A cysteine in a proline-rich loop near the N terminus marks one edge of this site on chromosomal phosphoglycolate phosphatase from Actinomycetes. The binder is an 88-residue miniprotein that faces it with two helices. All structures and binding effects described here are computed predictions, not experimental findings.

Target: MTVPACGSPPAPAAPSDHGSRALLLDLDGVLLDTRPVMRRAWQRVQEVHGVALPFRDYERHLGREFGDIMQRLGVTDAEAVRQTYEAESVATAHLAEEFAGIVETLHAFVAADWRLGVVTSKHVDRAAPLLARLGCPFATIRTPAGAGRTKPAPDPLLLALVDLGVDPAAAVYVGDMAVDQESAARACVPYVHAAWGYGQPTAPDPETAASPKELLSLLLPAKQLVEGSTV

Starting binder: HHSSRRREAALRELEEYLRLFRRQYRRFMRRMRRRRSHHSHHSHSSRSGGDDDEDRRRADDEAAAWDLRVLAAIADAMADSLEDLARQ

The predicted pose of the binder on its target:
Amino acid sequence: MTVPACGSPPAPAAPSDHGSRALLLDLDGVLLDTRPVMRRAWQRVQEVHGVALPFRDYERHLGREFGDIMQRLGVTDAEAVRQTYEAESVATAHLAEEFAGIVETLHAFVAADWRLGVVTSKHVDRAAPLLARLGCPFATIRTPAGAGRTKPAPDPLLLALVDLGVDPAAAVYVGDMAVDQESAARACVPYVHAAWGYGQPTAPDPETAASPKELLSLLLPAKQLVEGSTV
Amino acid sequence: HHSSRRREAALRELEEYLRLFRRQYRRFMRRMRRRRSHHSHHSHSSRSGGDDDEDRRRADDEAAAWDLRVLAAIADAMADSLEDLARQ
């Protein structure tokens, strides 16, 4: 059975009857530049398992859960490959850097009384240490180890909203891949595309931020943005 | 045993979705109650300003429609979980 997509949600920043707002974000390509880590981990997979598929083939499926990617690539021995990938990913996690301005941006949202959440297809063992480095108060972190289907299904976003006690209309999901945009549409959550990440938006064209700082301009009232001005 | 674990996950998922559904339903009902009350007040008073009232009523209807779309999305997710359960 095909789950019909929710219609076009209203523009972000409309006041909610509930008062509380939530910013939900993907990890890879949004919070942290993890591509160098992913490239090293896939290189190790190629070396250990003789997988001929280049990183470009793996990269095409970013945003999906690892097992889903392996199935789409036709990789046999997916569990053994996962173990190799994850070990190298952990060993080289230091290569991941936060995107410029993201931490300051997140703190500005917290100061504006937004709740923060992470919705990622990265397994908790790899995601949790990376997120801890940011020093931001995430009230929920949804990974594939939790209940529900994975992106592009709406489940991870809906379950994050359960954790936060926030209605979909009062949340915004920030992602960088087509699966993120589709997941948000199906969850009836307003979506902002992170143009600094790895993928391109799909039709219909979403609201797009060119940098983490632009999220503030798009989503916060003008009076909350004027404090940093100097003459 | 694999079937039992998958069944348990589906049931937990349904309970979480049900919490969100109830929350959204209450929001929808509060909005519809305000719309009825606002309409009733305008009907009884000799107030002017019909353009502003009509704009407000249109906005309330659009928000209520959005609330219903959210409920439909949650219901679809719950239906998928039940279909997975039935296949076990």

Binder helix 1 lays Tyr17 and Leu20 against a hydrophobic patch formed by target Leu158, Leu159 and Val162, while helix 2 reaches the loop containing target Cys6. Each step makes substitutions in the parent sequence, the best design so far, and only an improvement replaces that parent.

## Step 1: A10L/R30F/D84Q

The mutant A10L/R30F/D84Q is predicted to be affinity-enhancing. None of the original residues has a lasting target contact. Leu10 now rests against target Ala147, Gln84 grazes it, and Phe30 stays unengaged. Binder Asp76 also gains a salt bridge to target Arg149, and binder Glu13 moves away from the like charge of target Asp155, although binder Asp80 approaches it. No single substitution can take the credit, and all three enter the parent sequence.

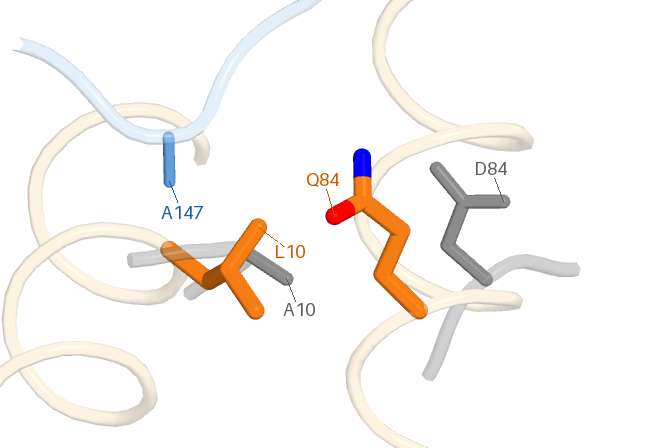
A10L and D84Q beside target Ala147, with old side chains gray, new ones orange and target residues blue. Here and below, any dashes link polar atoms that lie close in one sampled model; the description keeps to bonds found in a majority of the models.

## Step 2: R19I/R23Y/A77E

Introduce R19I/R23Y/A77E and what you get is a steep decline in predicted binding, with no reliable placement on the target. Arg19 only brushes target Val162, but Arg23 supplies a salt bridge to target Asp167 that tyrosine cannot. Glu77 would also bring negative charge near target Asp155. Either change could be costly.

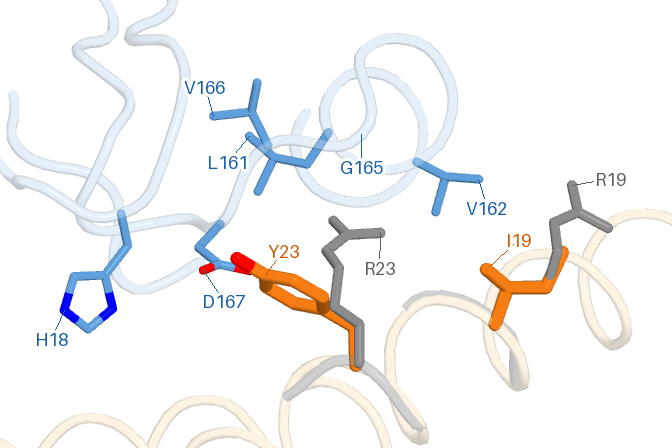
R23Y and R19I overlaid on the parent's pose, near target Val162, Gly165 and Asp167.

## Step 3: D76M

Put simply, D76M makes the modelled binder stick less tightly. Asp76 pairs with target Arg149, whereas neutral Met76 finds no lasting partner. The binder shifts and loses other contacts, suggesting that the charge pair helps hold it in position.

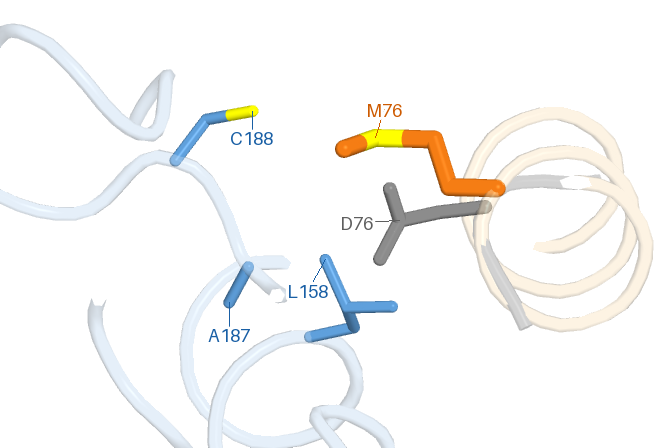
D76M near target Leu158, Ala187 and Cys188, with the old binder overlaid on the new pose.

## Step 4: A73W

A73W is classed as strongly affinity-reducing in the prediction. Ala73 sits in light contact with target Leu158 and Arg186. With tryptophan there, no dependable complex emerges, probably because the large ring does not fit.

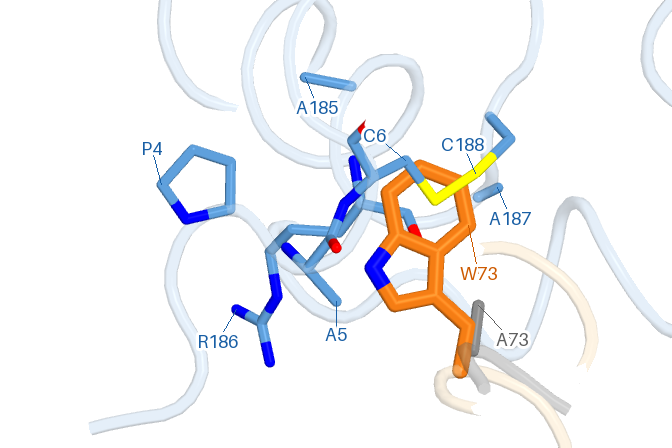
A73W overlaid on the parent's pose, near target Cys6, Arg186 and Cys188.

## Step 5: A73K

With A73K, predicted binding declines. Lys73 reaches much farther than alanine, hydrogen bonding to the target backbone at Val3 and Pro4 and lying against Cys6, Arg186 and Cys188. These contacts do not explain the loss; confining a long, charged side chain beside an arginine may cost more than they return.

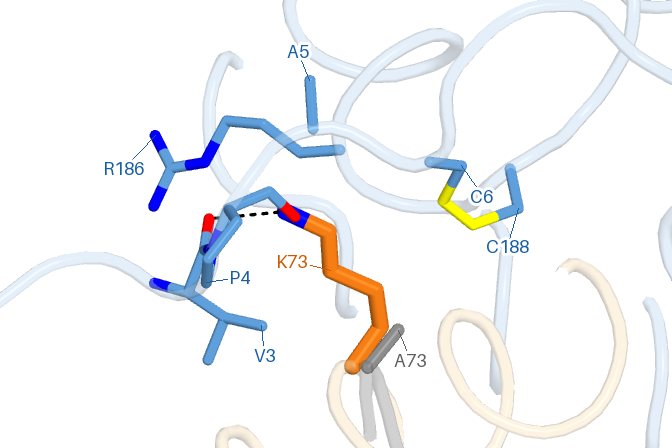
A73K with target Val3, Pro4, Cys6, Arg186 and Cys188.

## Step 6: E13W/I74M/D80E

E13W/I74M/D80E is expected to loosen the binder's hold, and its position becomes uncertain. In the parent sequence, Glu13 hydrogen bonds to the backbone of target Gly148, Ile74 skims target Leu158, and Asp80 pairs with target Arg149. Tryptophan may crowd the Gly148 loop, but the effects cannot be separated.

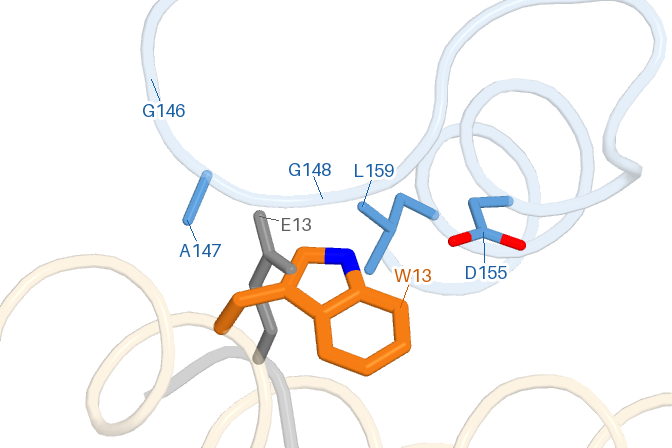
E13W near target Ala147, Gly148, Asp155 and Leu159.

## Step 7: A77M

The mutant A77M is predicted to be roughly affinity-neutral. Where alanine makes only glancing contact, Met77 presses against target Asp155 and Leu159. The binder shifts, giving Arg23 and Arg27 new backbone hydrogen bonds but costing Leu10, Glu13 and Glu16 some packing. Gains and losses appear to cancel, and Ala77 stays.

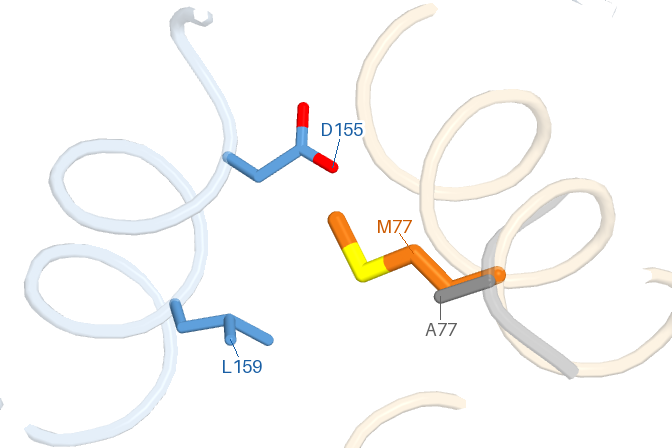
A77M with target Asp155 and Leu159, the old binder overlaid on the new pose.

## Step 8: L20K/R23K/R69H

Introduce L20K/R23K/R69H and computed binding falls, leaving no trustworthy pose. Leu20 covers target Leu158 and Val162, a greasy surface ill suited to lysine's charge. Lys23 keeps the charge that complements target Asp167 but has less reach, and His69 may fall short of target Cys6, which Arg69 contacts. Any of these could contribute.

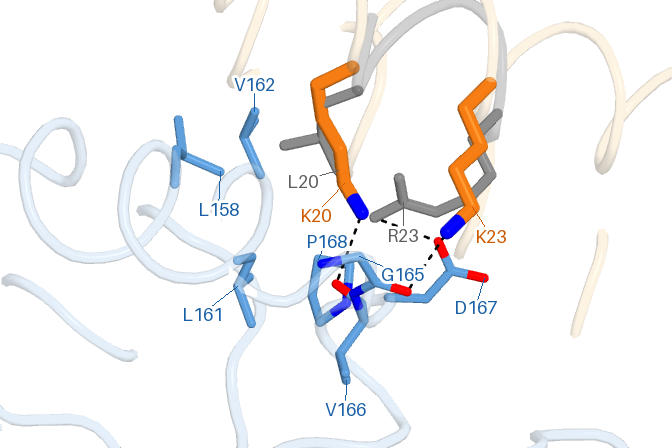
L20K and R23K near target Leu158, Val162 and Asp167.

## Step 9: L10M

In short, L10M makes the binder stick less tightly in the model. Both side chains lie against target Ala147, so the local contact does not explain it. Elsewhere, binder Glu16 loses target Val162, binder Tyr17 loses target Leu158, and binder Trp66 trades target Pro9 for Pro168. Branched leucine may seat the helix better than flexible methionine.

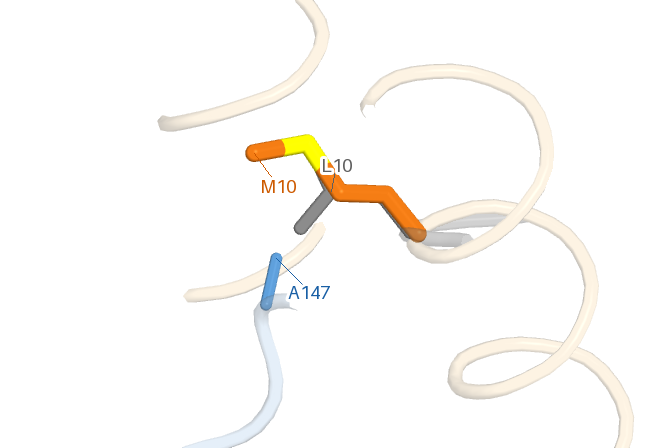
L10M beside target Ala147, with the old binder overlaid on the new pose.

## Step 10: D76S

The prediction classes D76S as affinity-reducing, and the binder cannot be placed with certainty. Serine is small and polar, but cannot replace the salt bridge to target Arg149. Since methionine also falls short, the missing charge is a likelier cause than size.

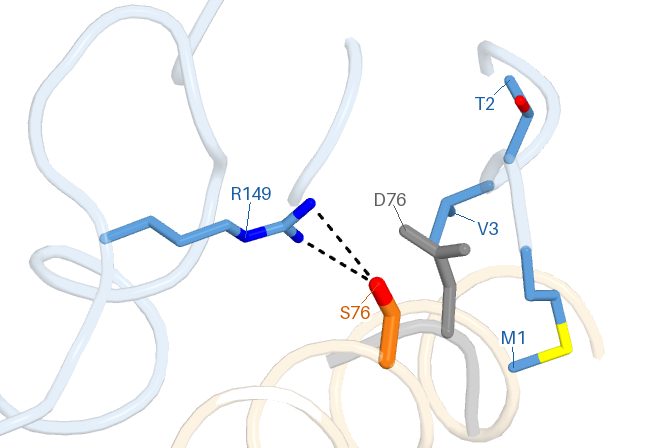
D76S near target Thr2, Val3 and Arg149.

## Step 11: Q24R/R27K/D80L

Make Q24R/R27K/D80L and the result is a sharp drop in predicted binding, without a credible pose. Gln24 and Arg27 both meet target Asp167, and the substitutions rearrange that cluster while adding positive charge. Leu80 meanwhile removes a partner for target Arg149. Both polar regions change, so neither can be blamed alone.

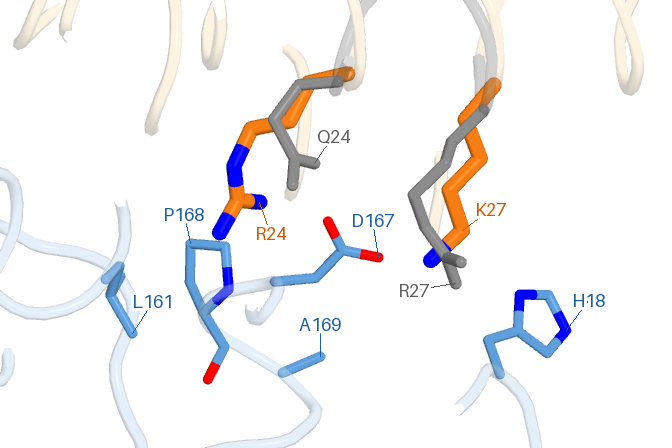
R27K and Q24R overlaid on the parent's pose, near target Asp167 and Pro168.

## Step 12: D76H

D76H is expected to make the binder hold less firmly. His76 keeps no regular contact with the target and cannot offer Arg149 a negative charge. Hydrophobic, small polar and ring-shaped replacements have now all fared worse, which points to the value of the carboxylate.

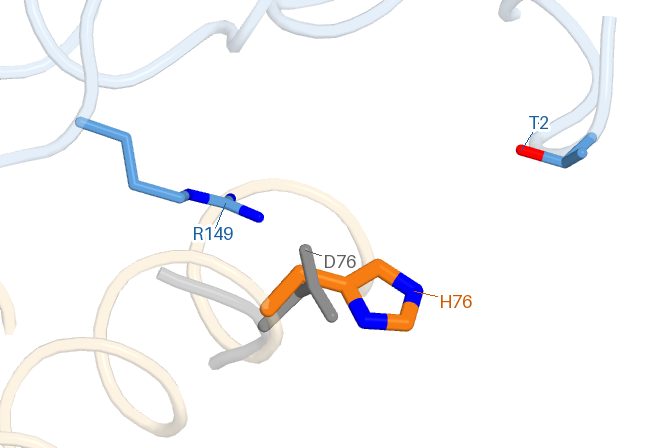
D76H near target Thr2 and Arg149.

## Step 13: R69F

The mutant R69F is computed to be affinity-reducing, with no well-defined complex. Arg69 lies along target Cys6 and hydrogen bonds to its backbone. A rigid phenyl ring cannot make that bond and may fit the loop poorly.

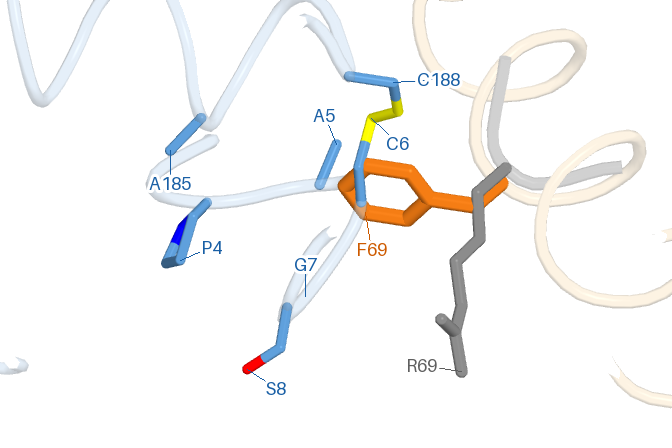
R69F overlaid on the parent's pose, near target Cys6, Gly7 and Ser8.

## Step 14: W66Y

Introduce W66Y and what you get is a large improvement in predicted binding. Trp66 nestles against target Ser8, Pro9, Pro10 and Cys188. Tyr66 keeps those neighbours, adds Cys6 and Ala169, and hydrogen bonds to the Cys188 backbone, while binder Ile74 settles onto target Leu158. The smaller ring plausibly fits better, still presenting an aromatic face to the prolines while offering a hydroxyl. W66Y joins the parent sequence.

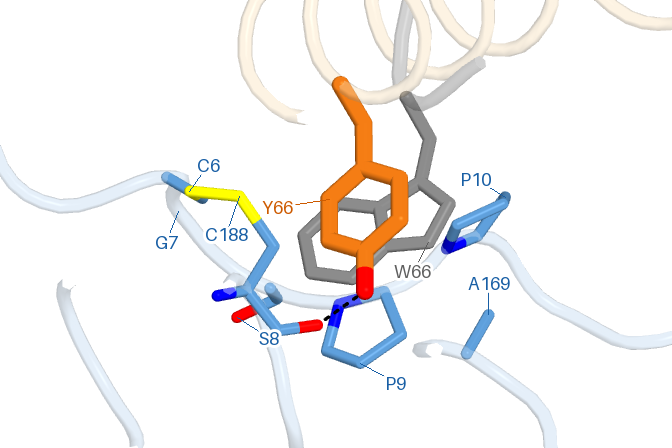
W66Y among target Cys6, Ser8, Pro9, Pro10, Ala169 and Cys188.

## Step 15: R23M/R27M/A77E

Put simply, R23M/R27M/A77E makes the modelled binder stick far less tightly, and no convincing pose remains. Both arginines form salt bridges with target Asp167, which methionines cannot do. Glu77 again replaces a lightly touching alanine near target Asp155, so repulsion may compound the loss.

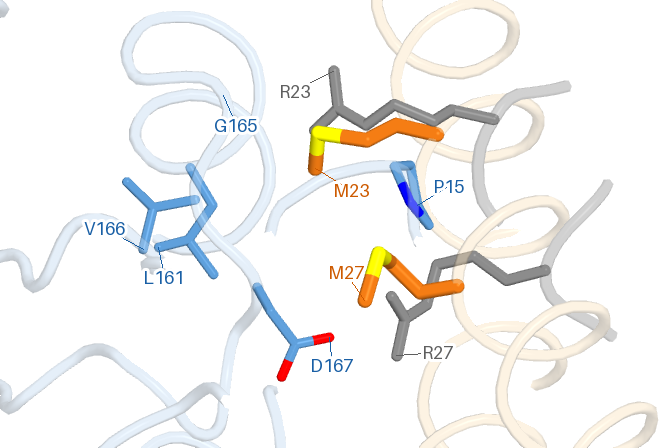
R23M and R27M near target Gly165, Val166 and Asp167.

## Step 16: R6K/E62A/A73S

R6K/E62A/A73S comes out about affinity-neutral in the prediction. Lys6 gives up a faint contact with target Ala147, and position 62 is unengaged before and after. Ser73 adds a hydrogen bond to the backbone of target Arg186. Alongside the tryptophan and lysine results, this suggests that position 73 suits small residues. The parent sequence is unchanged.

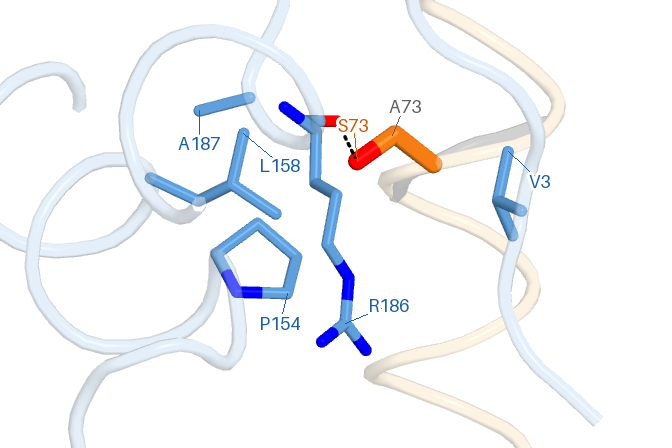
A73S near target Leu158, Arg186 and Ala187.

## Step 17: R23I/Y66M/R69Q

With R23I/Y66M/R69Q, predicted binding declines greatly. Ile23 only grazes target Asp167, losing the salt bridge, and Met66 retains just target Pro10 from tyrosine's pocket. Gln69 hydrogen bonds to the backbone of target Cys6 and Gly7, but this apparently cannot offset the losses.

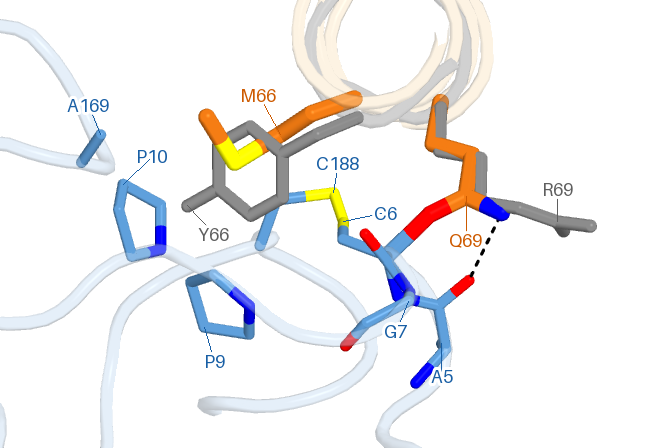
Y66M and R69Q near target Cys6, Gly7, Pro10 and Cys188.

The best design overall comes from step 14 and carries A10L/R30F/W66Y/D84Q. It is predicted to bind far better than the starting binder, with a confidently modelled interface.

Final binder: HHSSRRREALLRELEEYLRLFRRQYRRFMFRMRRRRSHHSHHSHSSRSGGDDDEDRRRADDEAAAYDLRVLAAIADAMADSLEQLARQ

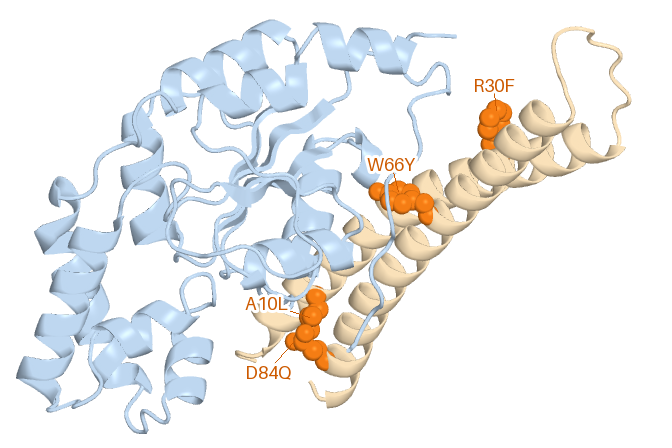
The final complex, with the target pale blue, the binder pale orange and side chains that differ from the start as orange spheres.

For this target, the predictions favor tyrosine at binder position 66, between the proline-rich loop and Cys188, and hydrophobic residues at 17, 20 and 74 over the target's Leu158 patch. Leucine is preferred to methionine at 10, against target Ala147. Around this core, they favor Asp76 opposite target Arg149 and Arg69 along target Cys6. Binder Arg23 and Arg27 facing target Asp167, Glu13 by target Gly148 and Asp80 by target Arg149 also look worth keeping, though they are only changed in combinations.

The predictions argue against large side chains at 73, an uncharged residue at 76, phenylalanine at 69 and, less certainly, an acid at 77 or a charge at 20. Additional contacts alone are not enough: the favored side chains match the local space and charge without disturbing the rest of the interface.